# Refining a minibinder against a Fromanvirus DUF3310 protein

The target is a DUF3310 domain-containing protein from Fromanvirus.

Target sequence: MTDIINEPDHYKAGGLEAIDVLEAFFPDDPLGWQVGKYILRYKKKNGLEDLQKAEVYLKRLIAKLTPEPPVETPREPRVWDSLLYVPFTVRVVDEDRDIWSYRQPEGWGYARRQGNWMRARYDLTNYCGPFTEMLDG

Starting binder sequence: RDFDFANYEGMTAEDLPYLEEQMERLLEEAPSLPPEERAEHRERIRRTARNIKRLRRHLEEREREARR

Modelled complex:
């Protein structure tokens, strides 16, 4: 169990609590959150093992930010139930034909193809699926 | 009372706070539900989330058109 709340001494330094820092910097970024968690705690808990865990999540985050290469052969669009698992460089469409895209620093938002993009409020990113990959941008 | 947005054309910005309050209640209730109620409750959450999304998009479109 790697619950930041259940192991508080590993996550405090100088009057700061790790959960507050992670929430401030990574509010919509679970991969960044995990990288930060393991970096903040490795000296106080699992040392090299925590750094290796941080490396796994960092590689995943880098992959999400890396543009995908052009498709050399046609492939099937990917489908997700939640935007949590969608790479930030990918656009997806839901069943209402709203197009979802990620914008720094606002996060995920949606629009019709010729409409104004609106940042998603509440936890809509978890409930407006399924989300189908747009392969041709 | 659950909203069903098959007929959202008559809705206005005044309706949005009620949907948002409903969403907040649904999310707050979810952790305490018995297992047999969870699937229906999740569908209510999904329906409410879609309706909030649709109404916000509809209102934005009307504001854009009104500026012309």
């Amino acid at each position: 169990m790697t619950d930041i709340i259940n192991e508080p001494d590993h996550y405090k330094a100088g009057g700061l609590e790790a959960i507050d820092v992670l929430e401030a910097f990574f509010p919509d970024d679970p991969l960044g959150w995990q990288v930060g968690k393991y970096i903040l705690r490795y000296k106080k808990k699992n040392g090299l093992e925590d750094l290796q865990k941080a490396e796994v999540y960092l590689k995943r985050l880098i992959a999400k930010l890396t543009p995908e290469p052009p498709v050399e052969t046609p492939r099937e669009p990917r489908v997700w139930d939640s935007l949590l698992y969608v790479p930030f460089t990918v656009r997806v469409v839901d069943e209402d034909r709203d197009i979802w895209s990620y914008r720094q620093p606002e996060g995920w938002g949606y629009a019709r193809r010729q409409g104004n993009w609106m940042r998603a409020r509440y936890d809509l990113t978890n409930y407006c699926g399924p989300f189908t990959e747009m392969l041709d941008g | 009372r659950d909203f069903d947005f098959a007929n959202y054309e008559g809705m206005t910005a005044e309706d949005l706070p009620y949907l948002e309050e409903q969403m907040e209640r649904l999310l707050e209730e979810a952790p305490s539900l018995p297992p047999e109620e969870r699937a229906e409750h999740r569908e209510r959450i999904r329906r409410t989330a879609r309706n909030i999304k649709r109404l916000r998009r509809h209102l934005e479109e009307r504001e854009r058109e009104a500026r012309r």

Every structure and effect on binding described here is a computer prediction, not a measurement.

## Glu24Asp/Ala49Arg

What does Glu24Asp/Ala49Arg do to the starting binder, our first template? It is expected to hurt badly and is dropped. The model cannot place this variant reliably. Binder Glu24 rested against target Tyr122, while Ala49 grazed target Leu124, Tyr127 and Cys128, where arginine may be too bulky.

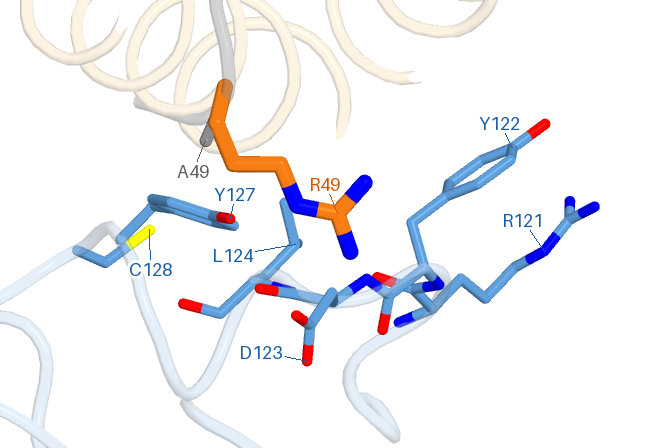
Ala49Arg overlaid on the template's pose, with the old side chain gray, the new one orange, and target residues including Leu124, Tyr127 and Cys128 blue. Dashes in these pictures mark polar contacts in a single prediction; the text follows the consensus of the predictions, so the two can differ.

## Lys53Leu/Arg54Tyr/Arg57Gln

How does the binder's second helix respond to Lys53Leu/Arg54Tyr/Arg57Gln? Binding becomes far less likely, by the model, so the template stays. The original residues formed salt bridges within an acidic target patch of Asp94, Asp96 and Asp98. Removing their positive charges may explain why no convincing complex emerges.

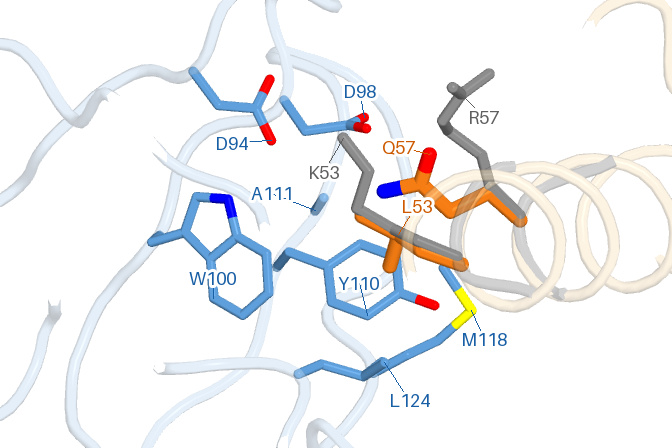
Lys53Leu and Arg57Gln overlaid on the template's pose, near target Asp94, Asp98 and Tyr110.

## Ile45Leu/Lys53Arg/Arg57His

What about Ile45Leu/Lys53Arg/Arg57His, on the same helix? This variant is expected to enhance affinity and becomes the template.

Binder Leu45 inherits the contact with target Tyr127. Arg53 keeps salt bridges to target Asp94 and Asp98, though not Asp96, and lies against Trp100, Tyr110 and Cys128. His57 replaces a salt bridge to target Asp98 with a hydrogen bond and adds packing against Tyr110, Ala111 and Met118. It may also ease repulsion from target Arg112, but no substitution can be credited alone.

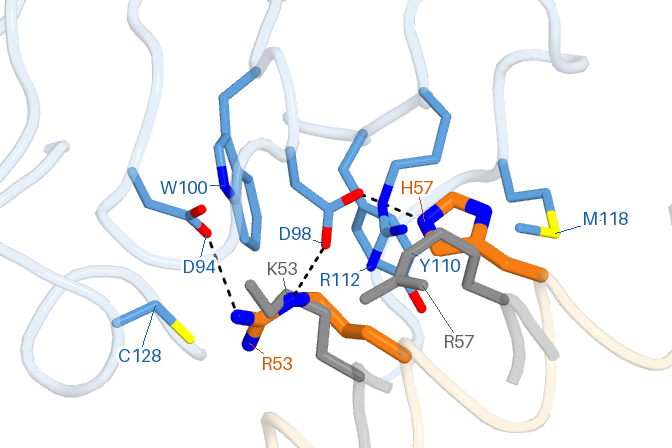
Lys53Arg and Arg57His among target Asp94, Asp98, Tyr110 and Arg112.

## His57Phe/Arg64Lys

Does His57Phe/Arg64Lys suit the new template? It is predicted to be damaging and is set aside. Binder Phe57 touches the same neighbours as histidine but cannot hydrogen-bond to target Asp98. That seems the likelier cause, since binder position 64 only brushes the target with either side chain.

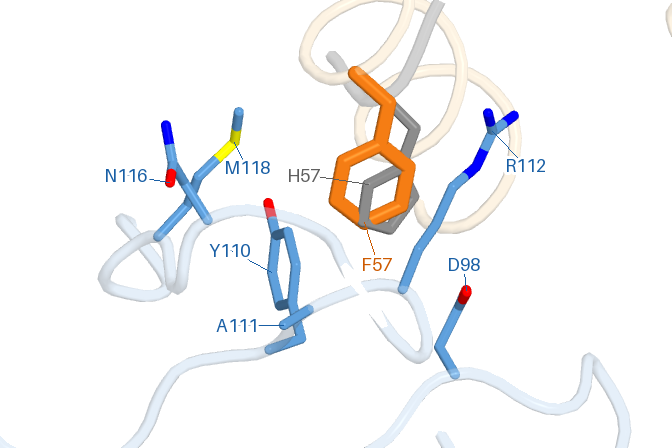
His57Phe beside target Asp98, Tyr110, Arg112 and Met118.

## Glu20Leu/Arg53Val/Glu60Leu

What happens when Glu20Leu/Arg53Val/Glu60Leu trades charges for hydrophobic groups? Affinity is expected to fall sharply, and the variant is discarded. No dependable pose is found. In the template, binder Glu20 pairs with target Arg121, Arg53 with the acidic patch, and Glu60 hydrogen-bonds to target Asn116. Hydrocarbon side chains can make none of these bonds.

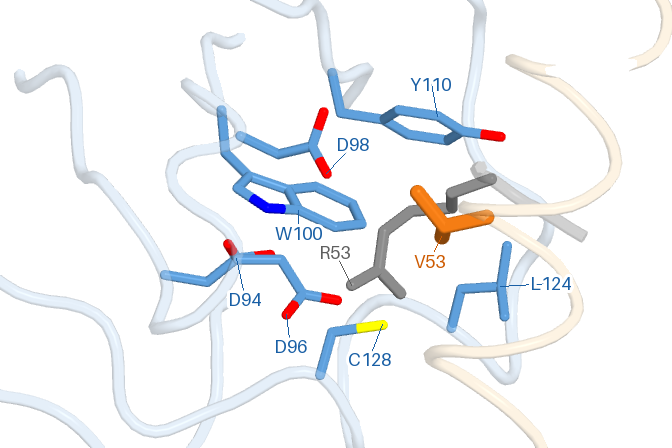
Arg53Val with target Asp94, Asp98, Trp100 and Tyr110.

## Arg46Leu/Arg54Asn

How does the binder fare with Arg46Leu/Arg54Asn? The pair is predicted to be highly damaging and is not kept. Binder Leu46 still touches target Tyr127 but loses arginine's hydrogen bonds to the backbone of Tyr127 and Gly129. Asn54 exchanges a salt bridge with target Asp96 for a hydrogen bond to Arg112. Other binder arginines pick up Asp96, so the backbone bonds may be the greater loss.

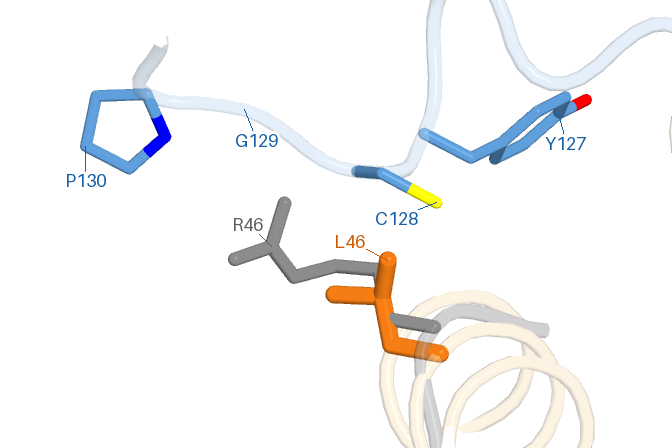
Arg46Leu next to target Tyr127, Cys128, Gly129 and Pro130.

## Met23Phe/Glu60Asp

What comes of Met23Phe/Glu60Asp, one substitution on each helix? It is expected to help, and both are carried into the template.

Binder Met23 leaned on target Tyr122, whereas the phenylalanine ring meets Asp123, Leu124 and Tyr127. Binder Ile52 now joins it against Leu124. The shorter Asp60 keeps its hydrogen bond to target Asn116 and also bonds to that residue's backbone, while binder Arg64 reaches the backbone of target Gln114. Fuller hydrophobic packing and a better-held loop could both contribute.

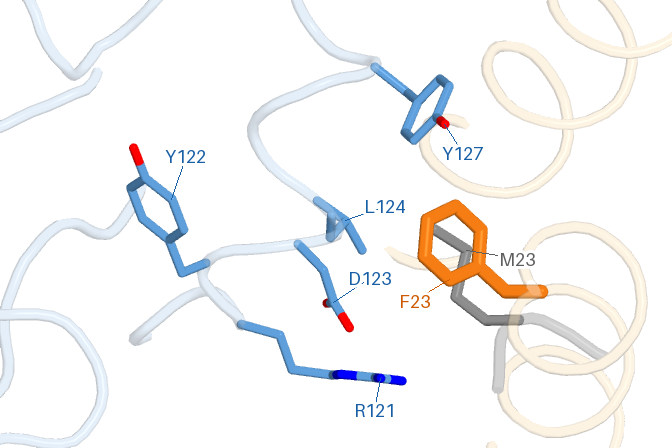
Met23Phe beside target Tyr122, Asp123, Leu124 and Tyr127.

## Arg53Phe/Arg64Leu

Where does Arg53Phe/Arg64Leu lead? The model makes this variant much less likely to bind, leaving the template unchanged. Its placement is uncertain, but phenylalanine cannot reproduce binder Arg53's salt bridges to target Asp94 and Asp98. Nor can a leucine side chain replace Arg64's hydrogen bond to the target's Gln114 backbone.

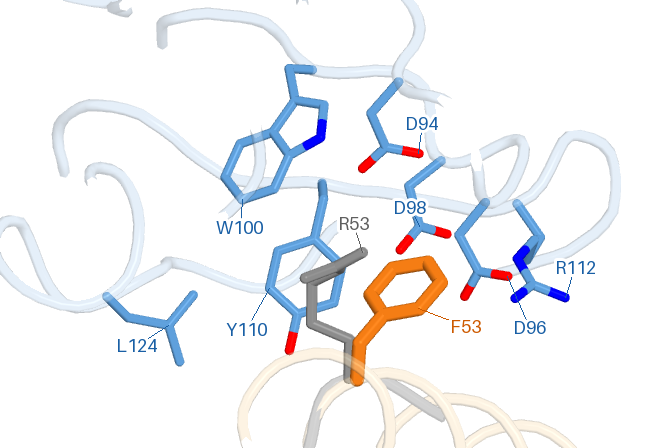
Arg53Phe overlaid on the template's pose, near target Asp94, Asp98 and Trp100.

## Arg46Leu/Arg56Val

And Arg46Leu/Arg56Val? It is expected to reduce affinity greatly and is rejected. The model settles on no clear pose. Both binder arginines hydrogen-bonded to the target's backbone, Arg46 at Gly129 and Arg56 at Arg119, and Arg56 also bonded to target Tyr110. Losing these polar anchors is a plausible cause.

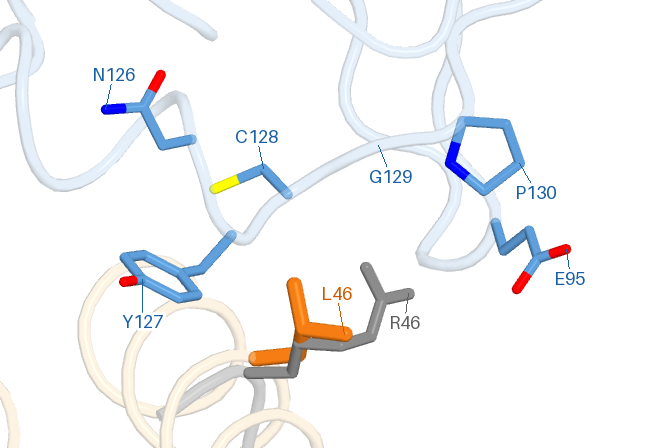
Arg46Leu overlaid on the template's pose, near target Tyr127 and Gly129.

## Arg1Pro/Met11Leu/Arg53Lys

What if lysine returns as part of Arg1Pro/Met11Leu/Arg53Lys? The combination is expected to hurt, so the template stands. Binder loop positions 1 and 11 make no lasting target contact, and Lys53 keeps the salt bridges to target Asp94 and Asp98. Contacts shift around target Arg121 and Leu124, but they do not clearly explain the result.

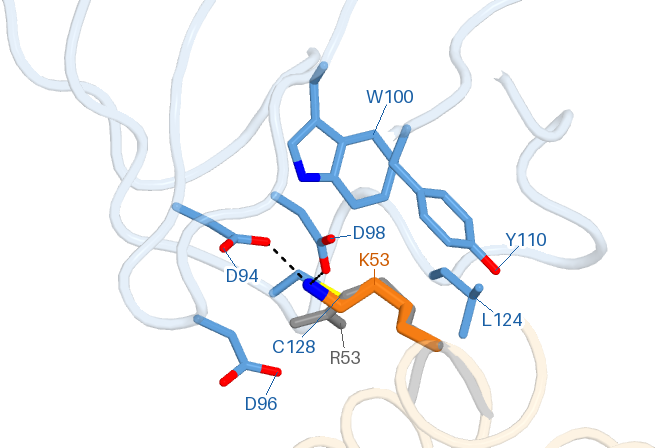
Arg53Lys near target Asp94, Asp98 and Trp100, with the template overlaid on the new pose.

## Glu20Gln/Leu45Glu

How is Glu20Gln/Leu45Glu received? It is predicted to be very damaging and goes no further. Binder position 20 only skims target Arg121 either way. Glu45 adds a hydrogen bond to target Tyr127, but binder Ala49 and Ile52 lose their packing against target Leu124. A charge here may unsettle the hydrophobic cluster.

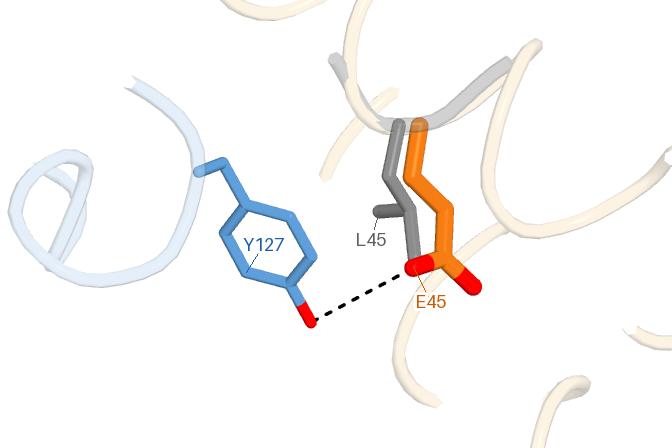
Leu45Glu beside target Tyr127.

## Leu27Gln/Leu45Lys

What does Leu27Gln/Leu45Lys bring? A large loss of affinity is expected, and both leucines stay. Binder Gln27 gives up leucine's contacts with target Asp123 and Tyr127. Lys45 hydrogen-bonds to that tyrosine, yet binder Ala49 again loses target Leu124. With either charge at position 45, a new hydrogen bond seems poor compensation for lost packing.

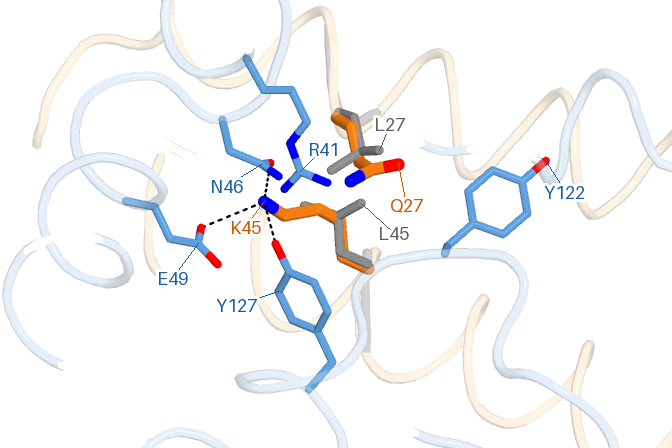
Leu27Gln and Leu45Lys with target residues including Tyr122 and Tyr127, the template overlaid on the new pose.

## His57Gln/Arg64Leu

Does His57Gln/Arg64Leu shift the prediction? It does: the variant is far less likely to bind, by the model, and is dropped. It has no trustworthy pose. Glutamine can hydrogen-bond, but may fit less well than histidine's ring among target Asp98, Tyr110 and Met118. Binder Arg64's bond to target Gln114 is also removed.

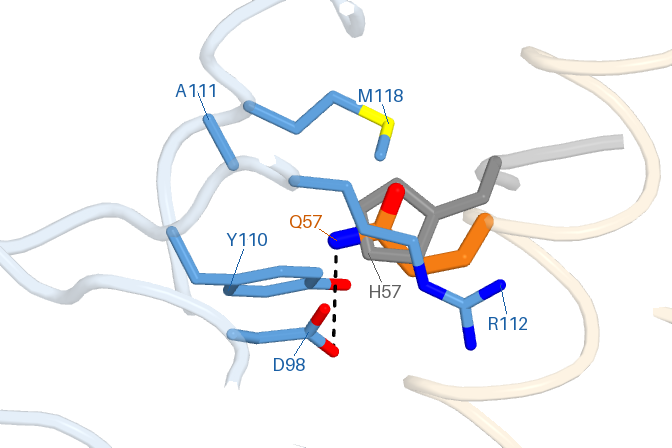
His57Gln with target Asp98, Tyr110, Arg112 and Met118.

## Leu27Arg/Arg53His/Asp60Glu

What follows from Leu27Arg/Arg53His/Asp60Glu? It is expected to hurt severely, and the template is retained. Without a reliable complex, the cause is uncertain. Binder Arg27 puts a charge where leucine met target Tyr127, His53 is short and mostly neutral opposite the acidic patch, and Glu60 lengthens the side chain that held target Asn116.

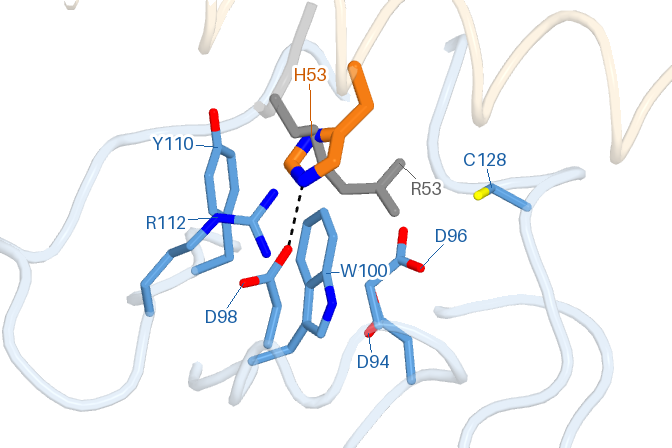
Arg53His near target Asp94, Asp96, Asp98 and Trp100.

## Arg53Lys/His57Arg

What if Arg53Lys/His57Arg restores two starting residues? The reversal is predicted to be strongly damaging and is not adopted. Both form salt bridges in the acidic patch, but binder Arg57 loses histidine's packing against target Tyr110, Ala111 and Met118 and sits near the positive Arg112. The earlier Arg1Pro/Met11Leu/Arg53Lys variant suffered less, suggesting that His57Arg adds to the harm.

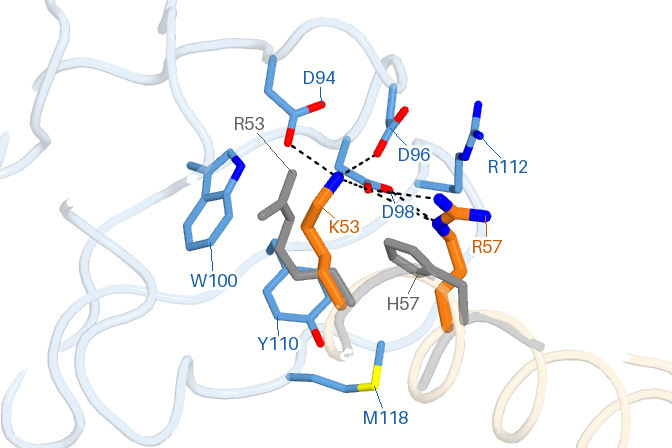
Arg53Lys and His57Arg near target Asp98, Tyr110 and Arg112, with the template overlaid on the new pose.

## Glu20Trp/Glu24Asp

How does the first helix take Glu20Trp/Glu24Asp? The pair is predicted to be advantageous, making this variant the template.

Binder Glu20 scarcely reached target Arg121, whereas tryptophan's broad ring lies against both Arg121 and Leu124. Binder Arg53 now touches Leu124 too. Asp24 preserves the salt bridge to target Arg121, despite nearing the negative Asp123. The added packing is a plausible source of the gain, although neither substitution is tested alone.

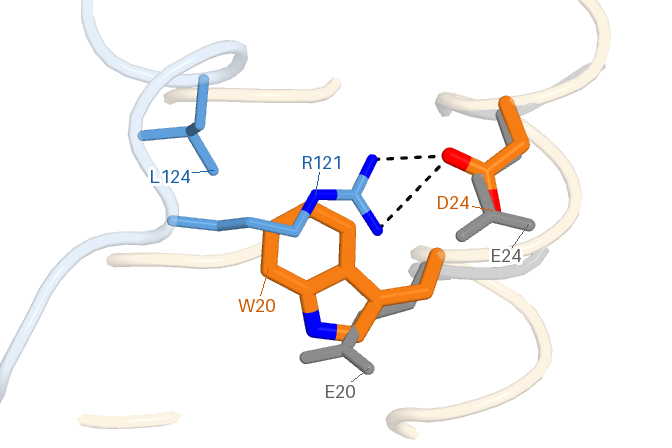
Glu20Trp and Glu24Asp beside target Arg121 and Leu124.

## Arg44Gln/Arg56Glu/Arg67Gly

What is the effect of Arg44Gln/Arg56Glu/Arg67Gly? It is predicted to be tolerated, with no clear gain, so the template stays. Binder positions 44 and 67 have no steady target partner. Glu56 loses the bond to the target's Arg119 backbone but still hydrogen-bonds to Tyr110 and touches Met118, suggesting that positive charge is dispensable here.

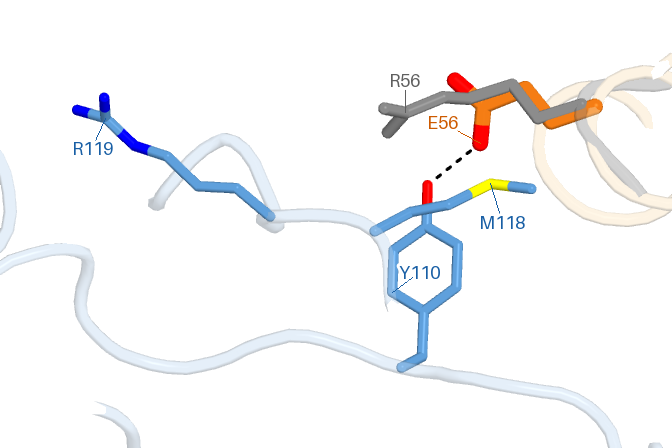
Arg56Glu with target Tyr110, Met118 and Arg119.

## Trp20Lys/Leu27Ile

How does Trp20Lys/Leu27Ile compare? It is expected to reduce affinity substantially and is discarded. Binder Lys20 touches target Tyr122 in place of Arg121 and Leu124, while Ile27 keeps target Tyr127 but loses Asp123. Binder Arg53 also parts from Leu124, so thinner coverage of this target helix may be responsible.

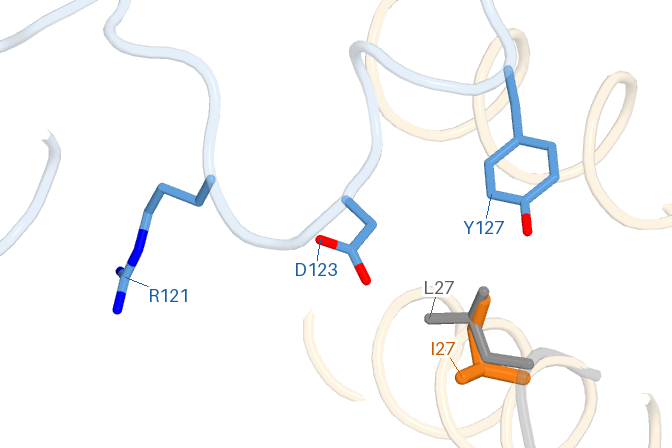
Leu27Ile near target Arg121, Asp123 and Tyr127.

## Ser32Thr/Leu33Val/Arg44Gln

What does the model make of Ser32Thr/Leu33Val/Arg44Gln? It finds the variant about as likely to bind as the template, which is kept. None of these binder positions consistently touches the target before or after, which fits the neutral result.

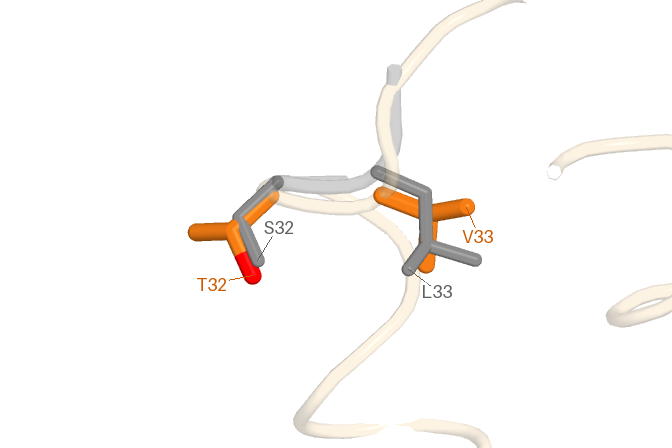
Ser32Thr and Leu33Val, with no target residue close enough to draw.

## What the predictions favor

The best design carries Glu20Trp/Met23Phe/Glu24Asp/Ile45Leu/Lys53Arg/Arg57His/Glu60Asp. By the model, it is far more likely to bind than the starting design, and its interface is predicted with confidence.

Final binder sequence: RDFDFANYEGMTAEDLPYLWEQFDRLLEEAPSLPPEERAEHRERLRRTARNIRRLRHHLDEREREARR

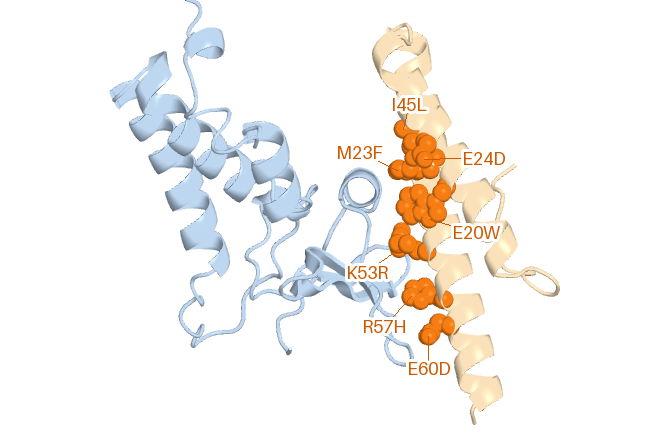
The final complex, with the target pale blue, the binder pale orange, and side chains that differ from the start as orange spheres.

Because the substitutions came in groups, preferences at single positions are inferences. Around target Leu124 and Tyr127, the predictions favor broad hydrophobic coverage: aromatic rings at binder positions 20 and 23, leucines at 27 and 45, isoleucine at 52 and a small residue at 49. An acidic side chain at binder position 24 pairs with target Arg121 alongside.

At the target's acidic patch, they favor arginine at binder position 53, which combines salt bridges with packing, supported by Arg54. Histidine suits position 57, where it offers both a ring and a hydrogen bond to target Asp98. Binder Arg46, Asp60 and Arg64 add hydrogen bonds to the target's backbone, while position 56 accepts either arginine or glutamate as a partner for target Tyr110.

The predictions argue against polar or charged residues at binder positions 27 and 45, a bulky charge at 49, neutral replacements at 53, leucine at 46, and arginine at 57 beside target Arg112.